Interviewer: An arginine juts from a helix of our target, the NADPH-dependent FMN reductase-like domain-containing protein from Sphingomonadaceae, straight into a cluster of charges on an 81-residue minibinder.

The target sequence is: MTVIATSARRGSLASFENAYAVAIQLRENTGIDQFVVGTDNPLQPFRVSRCRPQHPEHLLAMVA

The starting binder is: SLRKKILKEEKKEDKKELRIFVKELRGMPGIRVEQIIRILEYFINLYKKMLKNAKSSLMKDEFKTRIEALEEVKEEFIKEN

Computed backbone of the complex, before any changes:
């Protein structure tokens, strides 16, 4: 386990790759398109959703 | 000044890390150029919100430097693609 990432930039970058990997796995497991969405929360900047976000600027990736 | 020199060096390092990040995104299956641009724009907007709420000049300078690095790497990426 890495001792505390001190750069918010590094933590945010790594969390996108993790969210994208989760979206891929969910798409494979469920057969349902997945979206990686920006949350505007710097502590949790990305989430995976089955729902297309209403604001197109929050849609960062789609796994179809 | 020393502070300006530190921020300039910090921006140079930020851009180096961002270029690596962009290269990693390009290697992800299904990721396209427009999605990479959206991701960079998302971070720019996020740091702009943080800049607006920053309470110290040190934090303001830090966020401004990160925004500049992001915008410059985004423009470099756009010109390449």
């Amino acid at each position: 386990m890495t001792v505390i990432a001190t750069s918010a930039r590094r933590g945010s970058l790594a969390s996108f790759e993790n969210a994208y990997a989760v979206a891929i796995q969910l798409r494979e497991n469920t057969g349902i398109d997945q979206f990686v969405v920006g949350t505007d929360n710097p502590l949790q900047p990305f989430r995976v959703s089955r729902c297309r976000p209403q604001h197109p600027e929050h849609l960062l990736a789609m796994v179809a | 000044s020393l502070r300006k020199k530190i921020l300039k060096e910090e921006k140079k390092e930020d851009k180096k890390e961002l270029r690596i990040f962009v290269k990693e995104l390009r290697g992800m299956p299904g990721i396209r150029v427009e999605q990479i641009i959206r991701i960079l724009e998302y971070f720019i907007n996020l740091y702009k919100k943080m800049l607006k709420n920053a309470k110290s000049s040190l934090m303001k300078d830090e966020f401004k430097t990160r925004i500049e690095a992001l915008e410059e790497v985004k423009e470099e990426f756009i010109k390449e693609n």

What does the site look like?

Designer: That is the target's Arg9, paired with binder Asp14 and Glu17. Further along, target Leu13, Phe16 and Tyr20 form a hydrophobic stripe, while the binder's second helix lies against target Asp40, Pro42, Pro45, Phe46 and Leu60. All the structures and outcomes here come from computation, and none from experiment.

Interviewer: The first round is R66F. Binder Arg66, on the third helix, sits near the like charge of target Arg9. Does the mutation affect binding?

Designer: It seems to: predicted binding improves, and we keep it. Phe66 packs against target Arg9 and Leu13, and binder Glu17 gains a salt bridge to target Arg10. Probably a repulsion has given way to a ring that suits the arginine's long side chain.

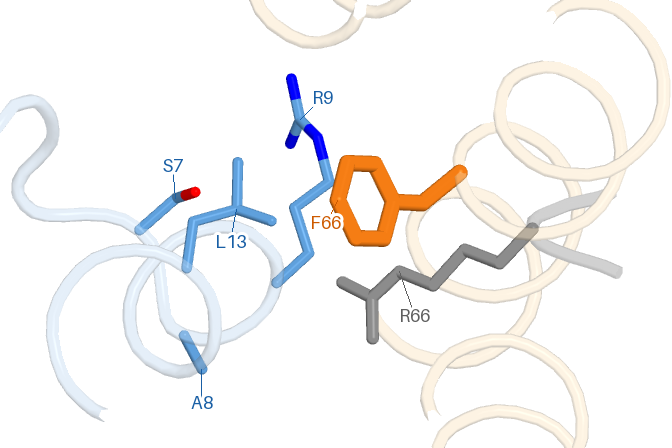
R66F beside target Arg9 and Leu13, with the old side chain gray, the new one orange and target residues blue. In every panel, a dashed line is a polar contact in that particular model; the discussion ignores those that don't recur across predictions.

Interviewer: Next is Y42F/F66R. Binder Tyr42 touches target Gly38, Phe46, His58 and Leu60 and hydrogen-bonds to the backbone of Thr39, Asp40 and Pro45; binder Phe66 covers target Arg9 and Leu13. Tighter or looser?

Designer: Looser than the best design so far, by prediction. Phe42 still packs but, lacking a hydroxyl, loses those hydrogen bonds, and Arg66 restores the like-charge pairing. Either could be costly.

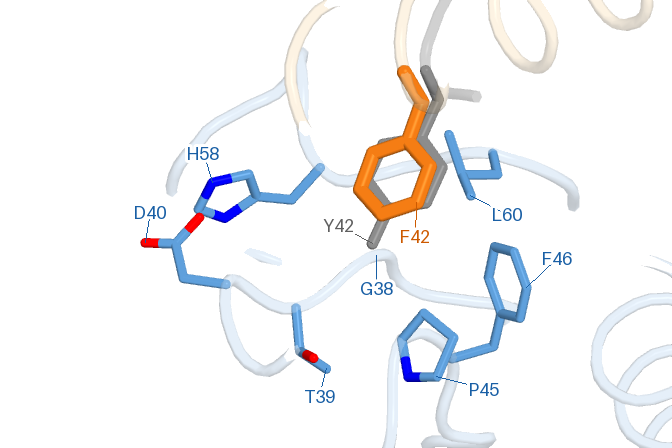
Y42F among target Thr39, Asp40, Pro45 and Phe46.

Interviewer: How does F66H compare, putting another ring where binder Phe66 meets target Arg9 and Leu13?

Designer: Its predicted affinity falls short. His66 keeps Arg9 but loses Leu13, which suggests that a larger, less polar ring fits better.

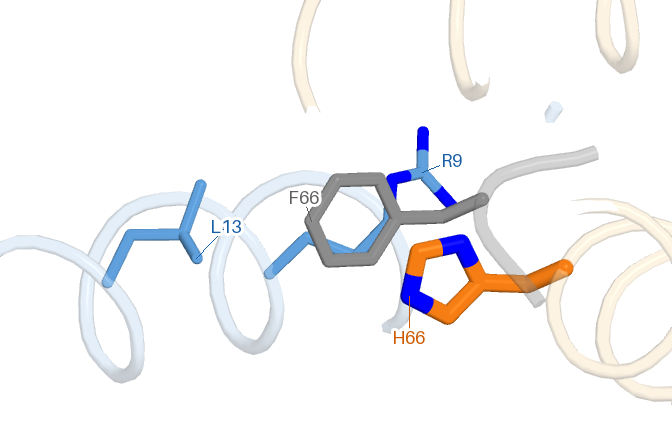
F66H near target Arg9 and Leu13.

Interviewer: Binder Leu46, on the second helix, rests on target Pro42 and Pro45. Does L46Y make it stick better?

Designer: No, predicted binding is far worse, and the binder cannot be placed with any confidence. Tyrosine may be too bulky there, though I have no reliable contacts to confirm it.

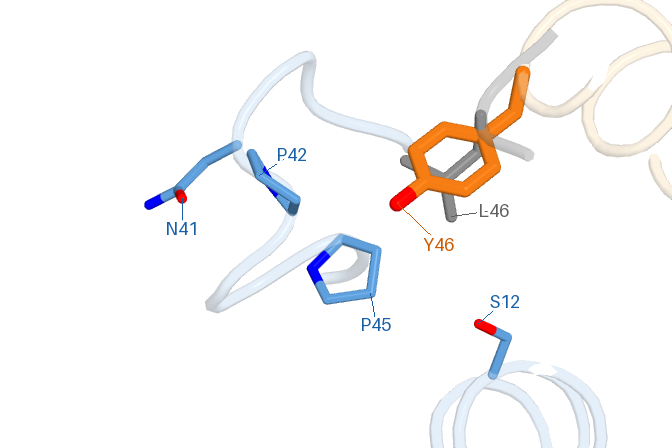
L46Y with target Pro42 and Pro45.

Interviewer: Binder Lys49 makes a salt bridge and a backbone hydrogen bond with target Asp40, while binder Glu62 grazes target Arg9. Is K49E/E62K likely to strengthen binding?

Designer: No, it is expected to weaken it. Neither new residue holds a contact. Each now shares the charge of its former partner, so both may contribute.

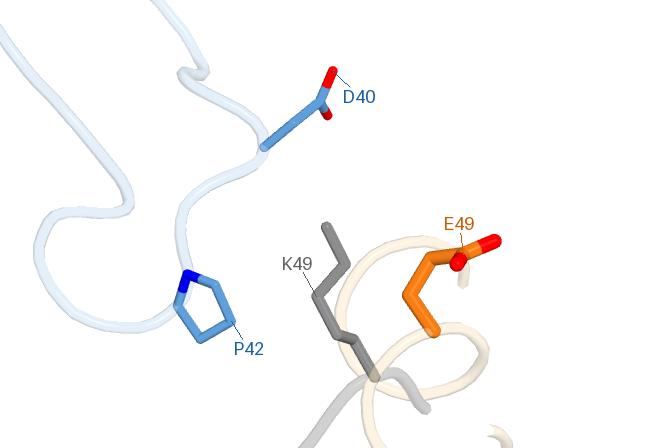
K49E near target Asp40 and Pro42.

Interviewer: Binder Glu24, on the first helix, lies near the like charge of target Glu17, and binder Gln35 only brushes target Leu60, Ala61 and Met62. Does E24R/Q35N change anything?

Designer: Apparently so: modelled binding improves, and both mutations carry forward. Arg24 forms a salt bridge with target Glu17, and the shorter Asn35 hydrogen-bonds to the backbone of target Leu60. Both look useful, but I cannot divide the credit.

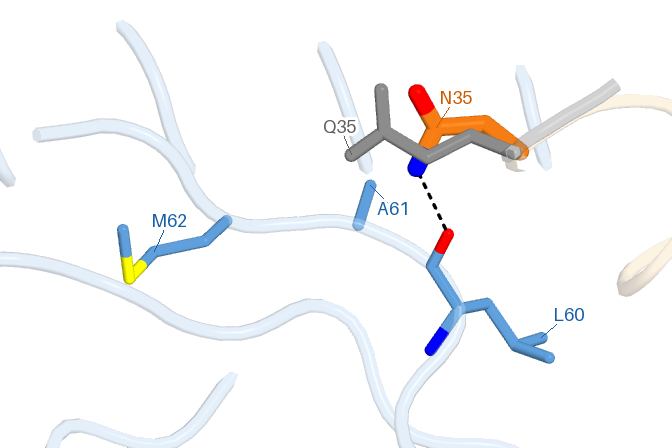
Q35N alongside target Leu60, Ala61 and Met62.

Interviewer: Now take the pair I31Y/Y42V. Binder Ile31, in a loop, touches target Phe16 and Tyr20; binder Tyr42 packs against target Phe46 and Leu60 and bonds to the nearby backbone. Is the grip tighter or looser?

Designer: Far looser in the prediction, with no trustworthy arrangement of the complex. Valine has neither tyrosine's reach nor its hydroxyl, and Tyr31 might crowd the loop, but both explanations are conjecture.

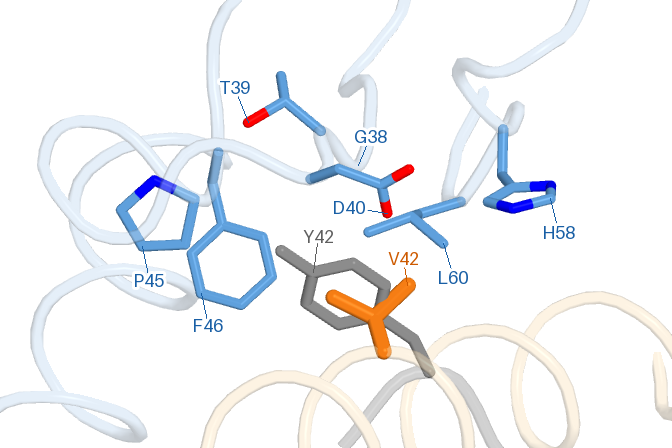
Y42V with target Thr39, Pro45, Phe46 and Leu60.

Interviewer: How does L25I/M50Y compare? Binder Leu25 leans on target Phe16, and binder Met50 on target Pro42.

Designer: It trails the best design so far in computed affinity. Both replacements keep the same partners, so the contacts don't explain the drop.

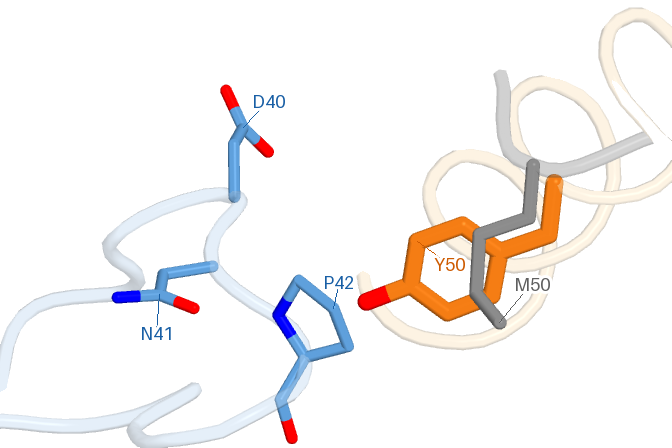
M50Y beside target Asp40, Asn41 and Pro42.

Interviewer: Binder Ile31 and Ile39 both meet target Phe16, and Ile31 also reaches target Tyr20. Does I31V/I39V help it stick?

Designer: No, predicted binding gets worse. Val31 keeps only Tyr20, while Val39 retains Phe16 and adds target Leu60. Trimming a carbon from each may leave Phe16 less snugly covered.

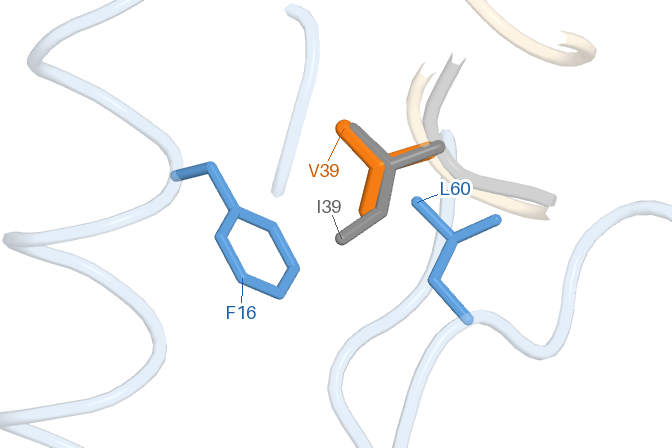
I39V with target Phe16 and Leu60.

Interviewer: Binder Arg38 skims target Pro56, Leu59 and Leu60, and binder Leu46 sits on target Asp40 and Pro42. Is R38E/L46Q likely to strengthen binding?

Designer: No, the prediction is weaker binding. Glu38 and Gln46 make only glancing contact, and binder Met50 loses target Pro42. A polar amide is probably a poor cover for proline, though the charge reversal could also matter.

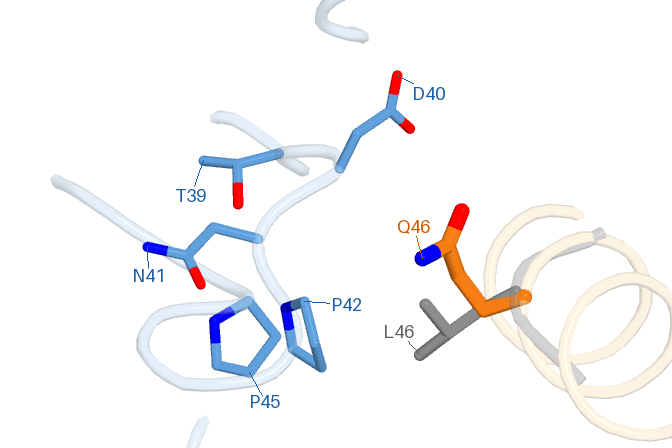
L46Q near target Thr39, Asp40 and Pro42.

Interviewer: Binder Met28 lies against target Glu17 and Tyr20, and binder Lys49 pairs with target Asp40. Does M28F/K49R affect binding?

Designer: It seems to: computed binding weakens. Phe28 adds contact with target Phe16, but Arg49 loses the salt bridge despite keeping the charge. The ring may fit awkwardly, or the lost pairing may outweigh it.

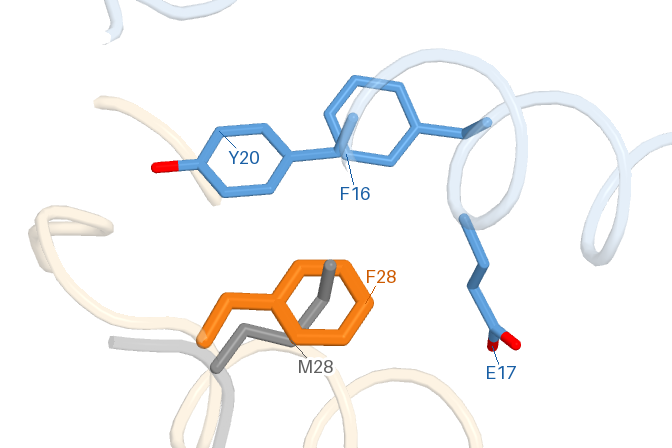
M28F against target Phe16, Glu17 and Tyr20.

Interviewer: The backbone of binder Pro29 hydrogen-bonds to target Tyr20, and binder Leu58 has no stable contact. Does P29V/L58M bind more tightly or more loosely?

Designer: Neither; it is predicted to bind about as well, and we leave it aside. Val29 keeps the bond, presumably because it belongs to the main chain, and Met58 finds no lasting partner.

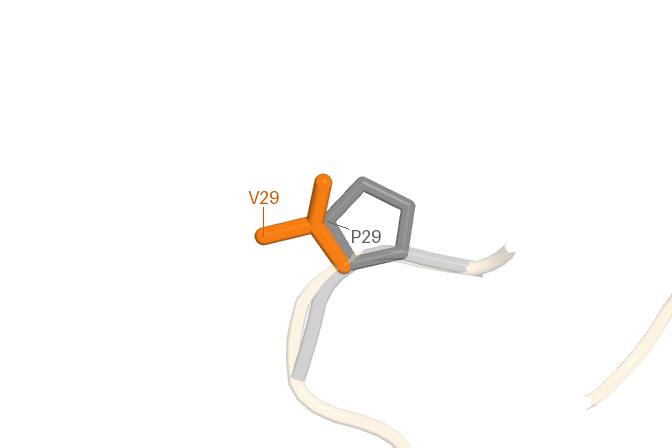
P29V, with no target residue near enough to be drawn.

Interviewer: How does Y42H/F63Y compare? Binder Tyr42 packs against target Gly38, Pro45, Phe46 and Leu60 and bonds to the Thr39 and Pro45 backbone. Binder Phe63 has no regular contact.

Designer: It outperforms the best design so far in predicted affinity and takes its place. His42 keeps both hydrogen bonds and now packs against target Thr39 instead of Pro45. A compact polar ring plausibly suits this mix of backbone and hydrophobic groups. Tyr63 stays off the target, though an indirect contribution is possible.

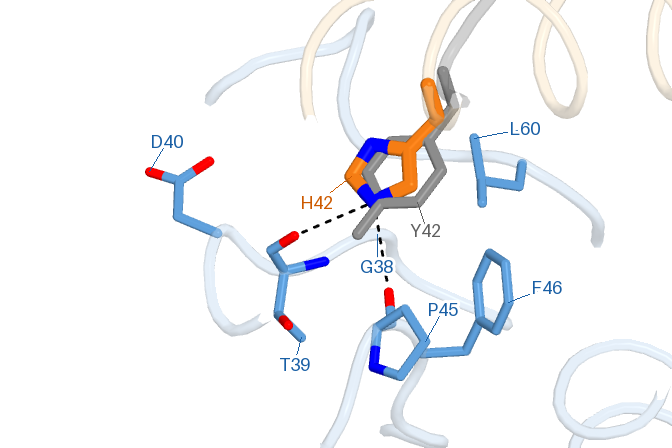
Y42H among target Gly38, Thr39, Pro45, Phe46 and Leu60.

Interviewer: Binder Phe43 nestles against target Ser12, Leu13 and Phe46, and binder Leu58 now touches target Met1. Does F43W/L58I make it stick better?

Designer: No, modelled binding is much worse. Trp43 and binder Leu18 both lose target Leu13, and Ile58 loses Met1. I suspect the larger ring disrupts the packing, but it isn't tested alone.

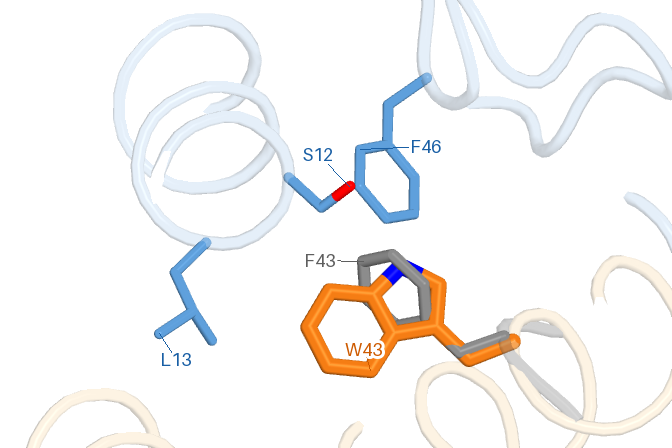
F43W with target Ser12, Leu13 and Phe46.

Interviewer: Is K49H likely to strengthen binding? It replaces the binder lysine paired with target Asp40.

Designer: No, it is predicted to be about neutral, so lysine stays. His49 makes no consistent contact, which implies the salt bridge is worth little here. That shifts suspicion for the earlier losses toward the accompanying mutations or, with Glu49, charge repulsion.

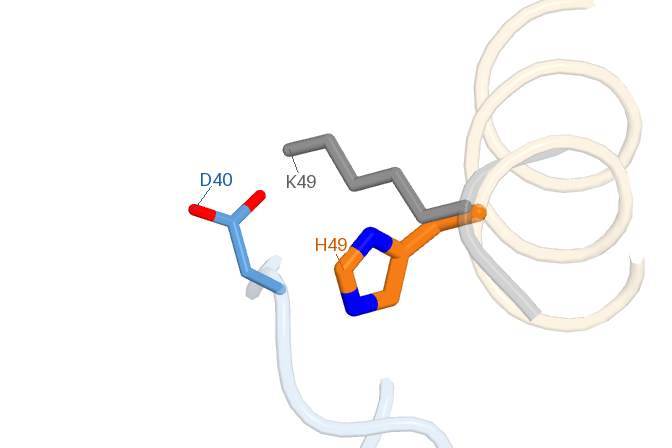
K49H near target Asp40.

Interviewer: Binder Pro29 bonds through its backbone to target Tyr20, and binder Ile31 packs against target Phe16 and Tyr20. Does P29A/I31R have an effect?

Designer: It appears to: predicted binding weakens sharply. Ala29 hardly reaches Tyr20, Arg31 has no settled contact, and binder Asn35 and His42 each lose a hydrogen bond to the target's backbone. Since position 29 tolerates valine, the charge introduced beside those aromatic rings is the likelier cause.

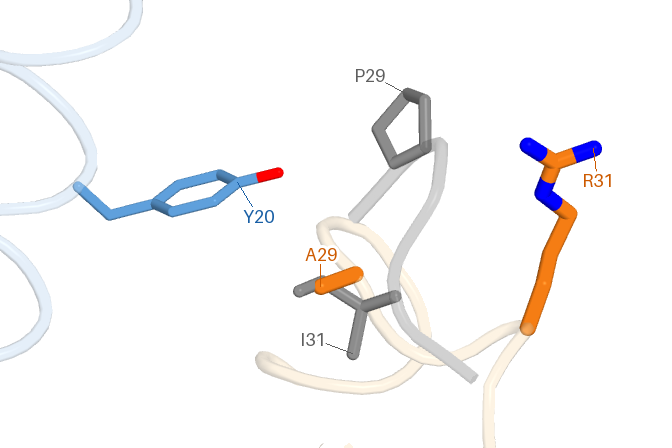
P29A/I31R near target Tyr20, with the old binder laid onto the new pose.

Interviewer: Binder Glu10, on the first helix, only grazes target Arg9. Is E10L tighter or looser?

Designer: Neither; computed binding is about the same, so it isn't adopted. Leu10 reaches target Ala5, but that small patch, with contacts shifting elsewhere, seems to bring no net gain.

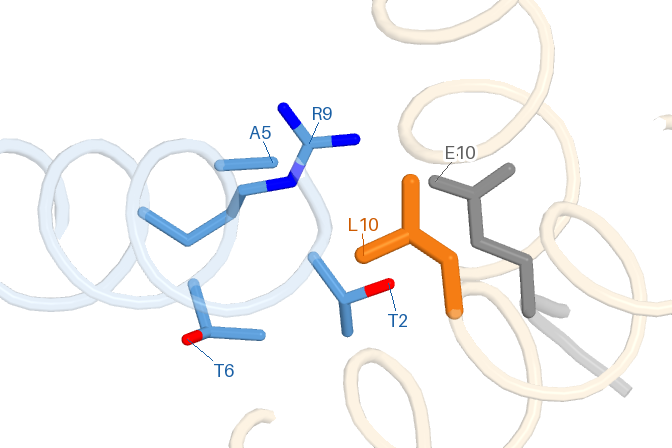
E10L near target Thr2, Ala5, Thr6 and Arg9.

Interviewer: And how does E10L/I20D compare? Binder Glu10 again starts at the fringe of target Arg9, and binder Ile20 has no steady partner.

Designer: It beats the best design so far in predicted affinity, and both mutations stay. Leu10 packs against target Thr2 and Ala5, and binder Glu17 packs against target Arg10. Since E10L alone is predicted to be neutral, Asp20 seems to matter, alone or in combination. It holds no target contact, so the reason is unclear.

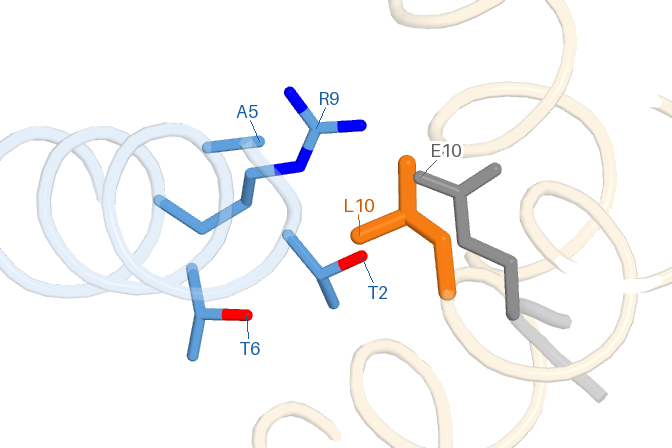
E10L, from the E10L/I20D pair, near target Thr2, Ala5, Thr6 and Arg9.

Interviewer: Which design comes out best overall?

Designer: That one, carrying E10L/I20D/E24R/Q35N/Y42H/F63Y/R66F. It is predicted to bind far better than the start, with a confidently modelled interface.

Its sequence is: SLRKKILKELKKEDKKELRDFVKRLRGMPGIRVENIIRILEHFINLYKKMLKNAKSSLMKDEYKTFIEALEEVKEEFIKEN

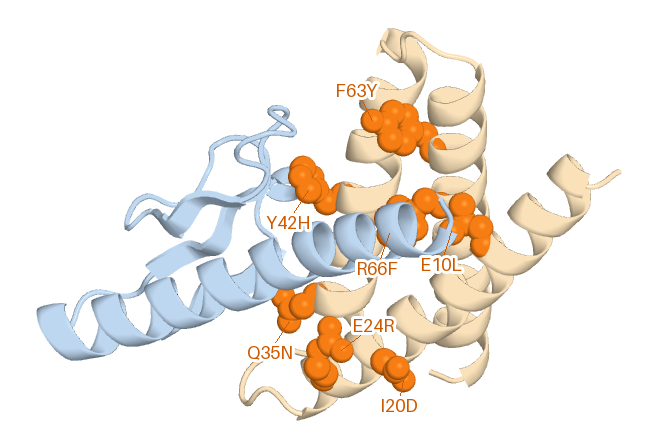
The whole final complex, with the target pale blue, the binder pale orange and side chains that differ from the start as orange spheres.

Interviewer: So what does this target want from a binder?

Designer: The predictions favor complementary charges along the target's helix: binder Asp14 for target Arg9, binder Glu17 for target Arg10, and binder Arg24 for target Glu17. At binder position 66, phenylalanine against target Arg9 does better than arginine or histidine.

They favor a close hydrophobic fit over target Leu13, Phe16 and Tyr20, supplied by binder Leu18, Phe21, Leu25, Met28, Ile31, Ile39 and Phe43, with binder Leu46 and Met50 covering target Pro42. Where the target exposes its backbone, they favor hydrogen-bonding side chains: a polar ring such as histidine at binder position 42, and asparagine at 35. Binder Leu10 with Asp20 adds a gain at the edge, while positions 29 and 49 tolerate some change.

They disfavor like charges facing each other and tyrosine at binder position 46. With less certainty, because these mutations come in pairs, they also argue against enlarging binder Phe43, making Leu46 polar, removing the hydrogen-bonding group at 42, and shrinking, enlarging or charging Ile31.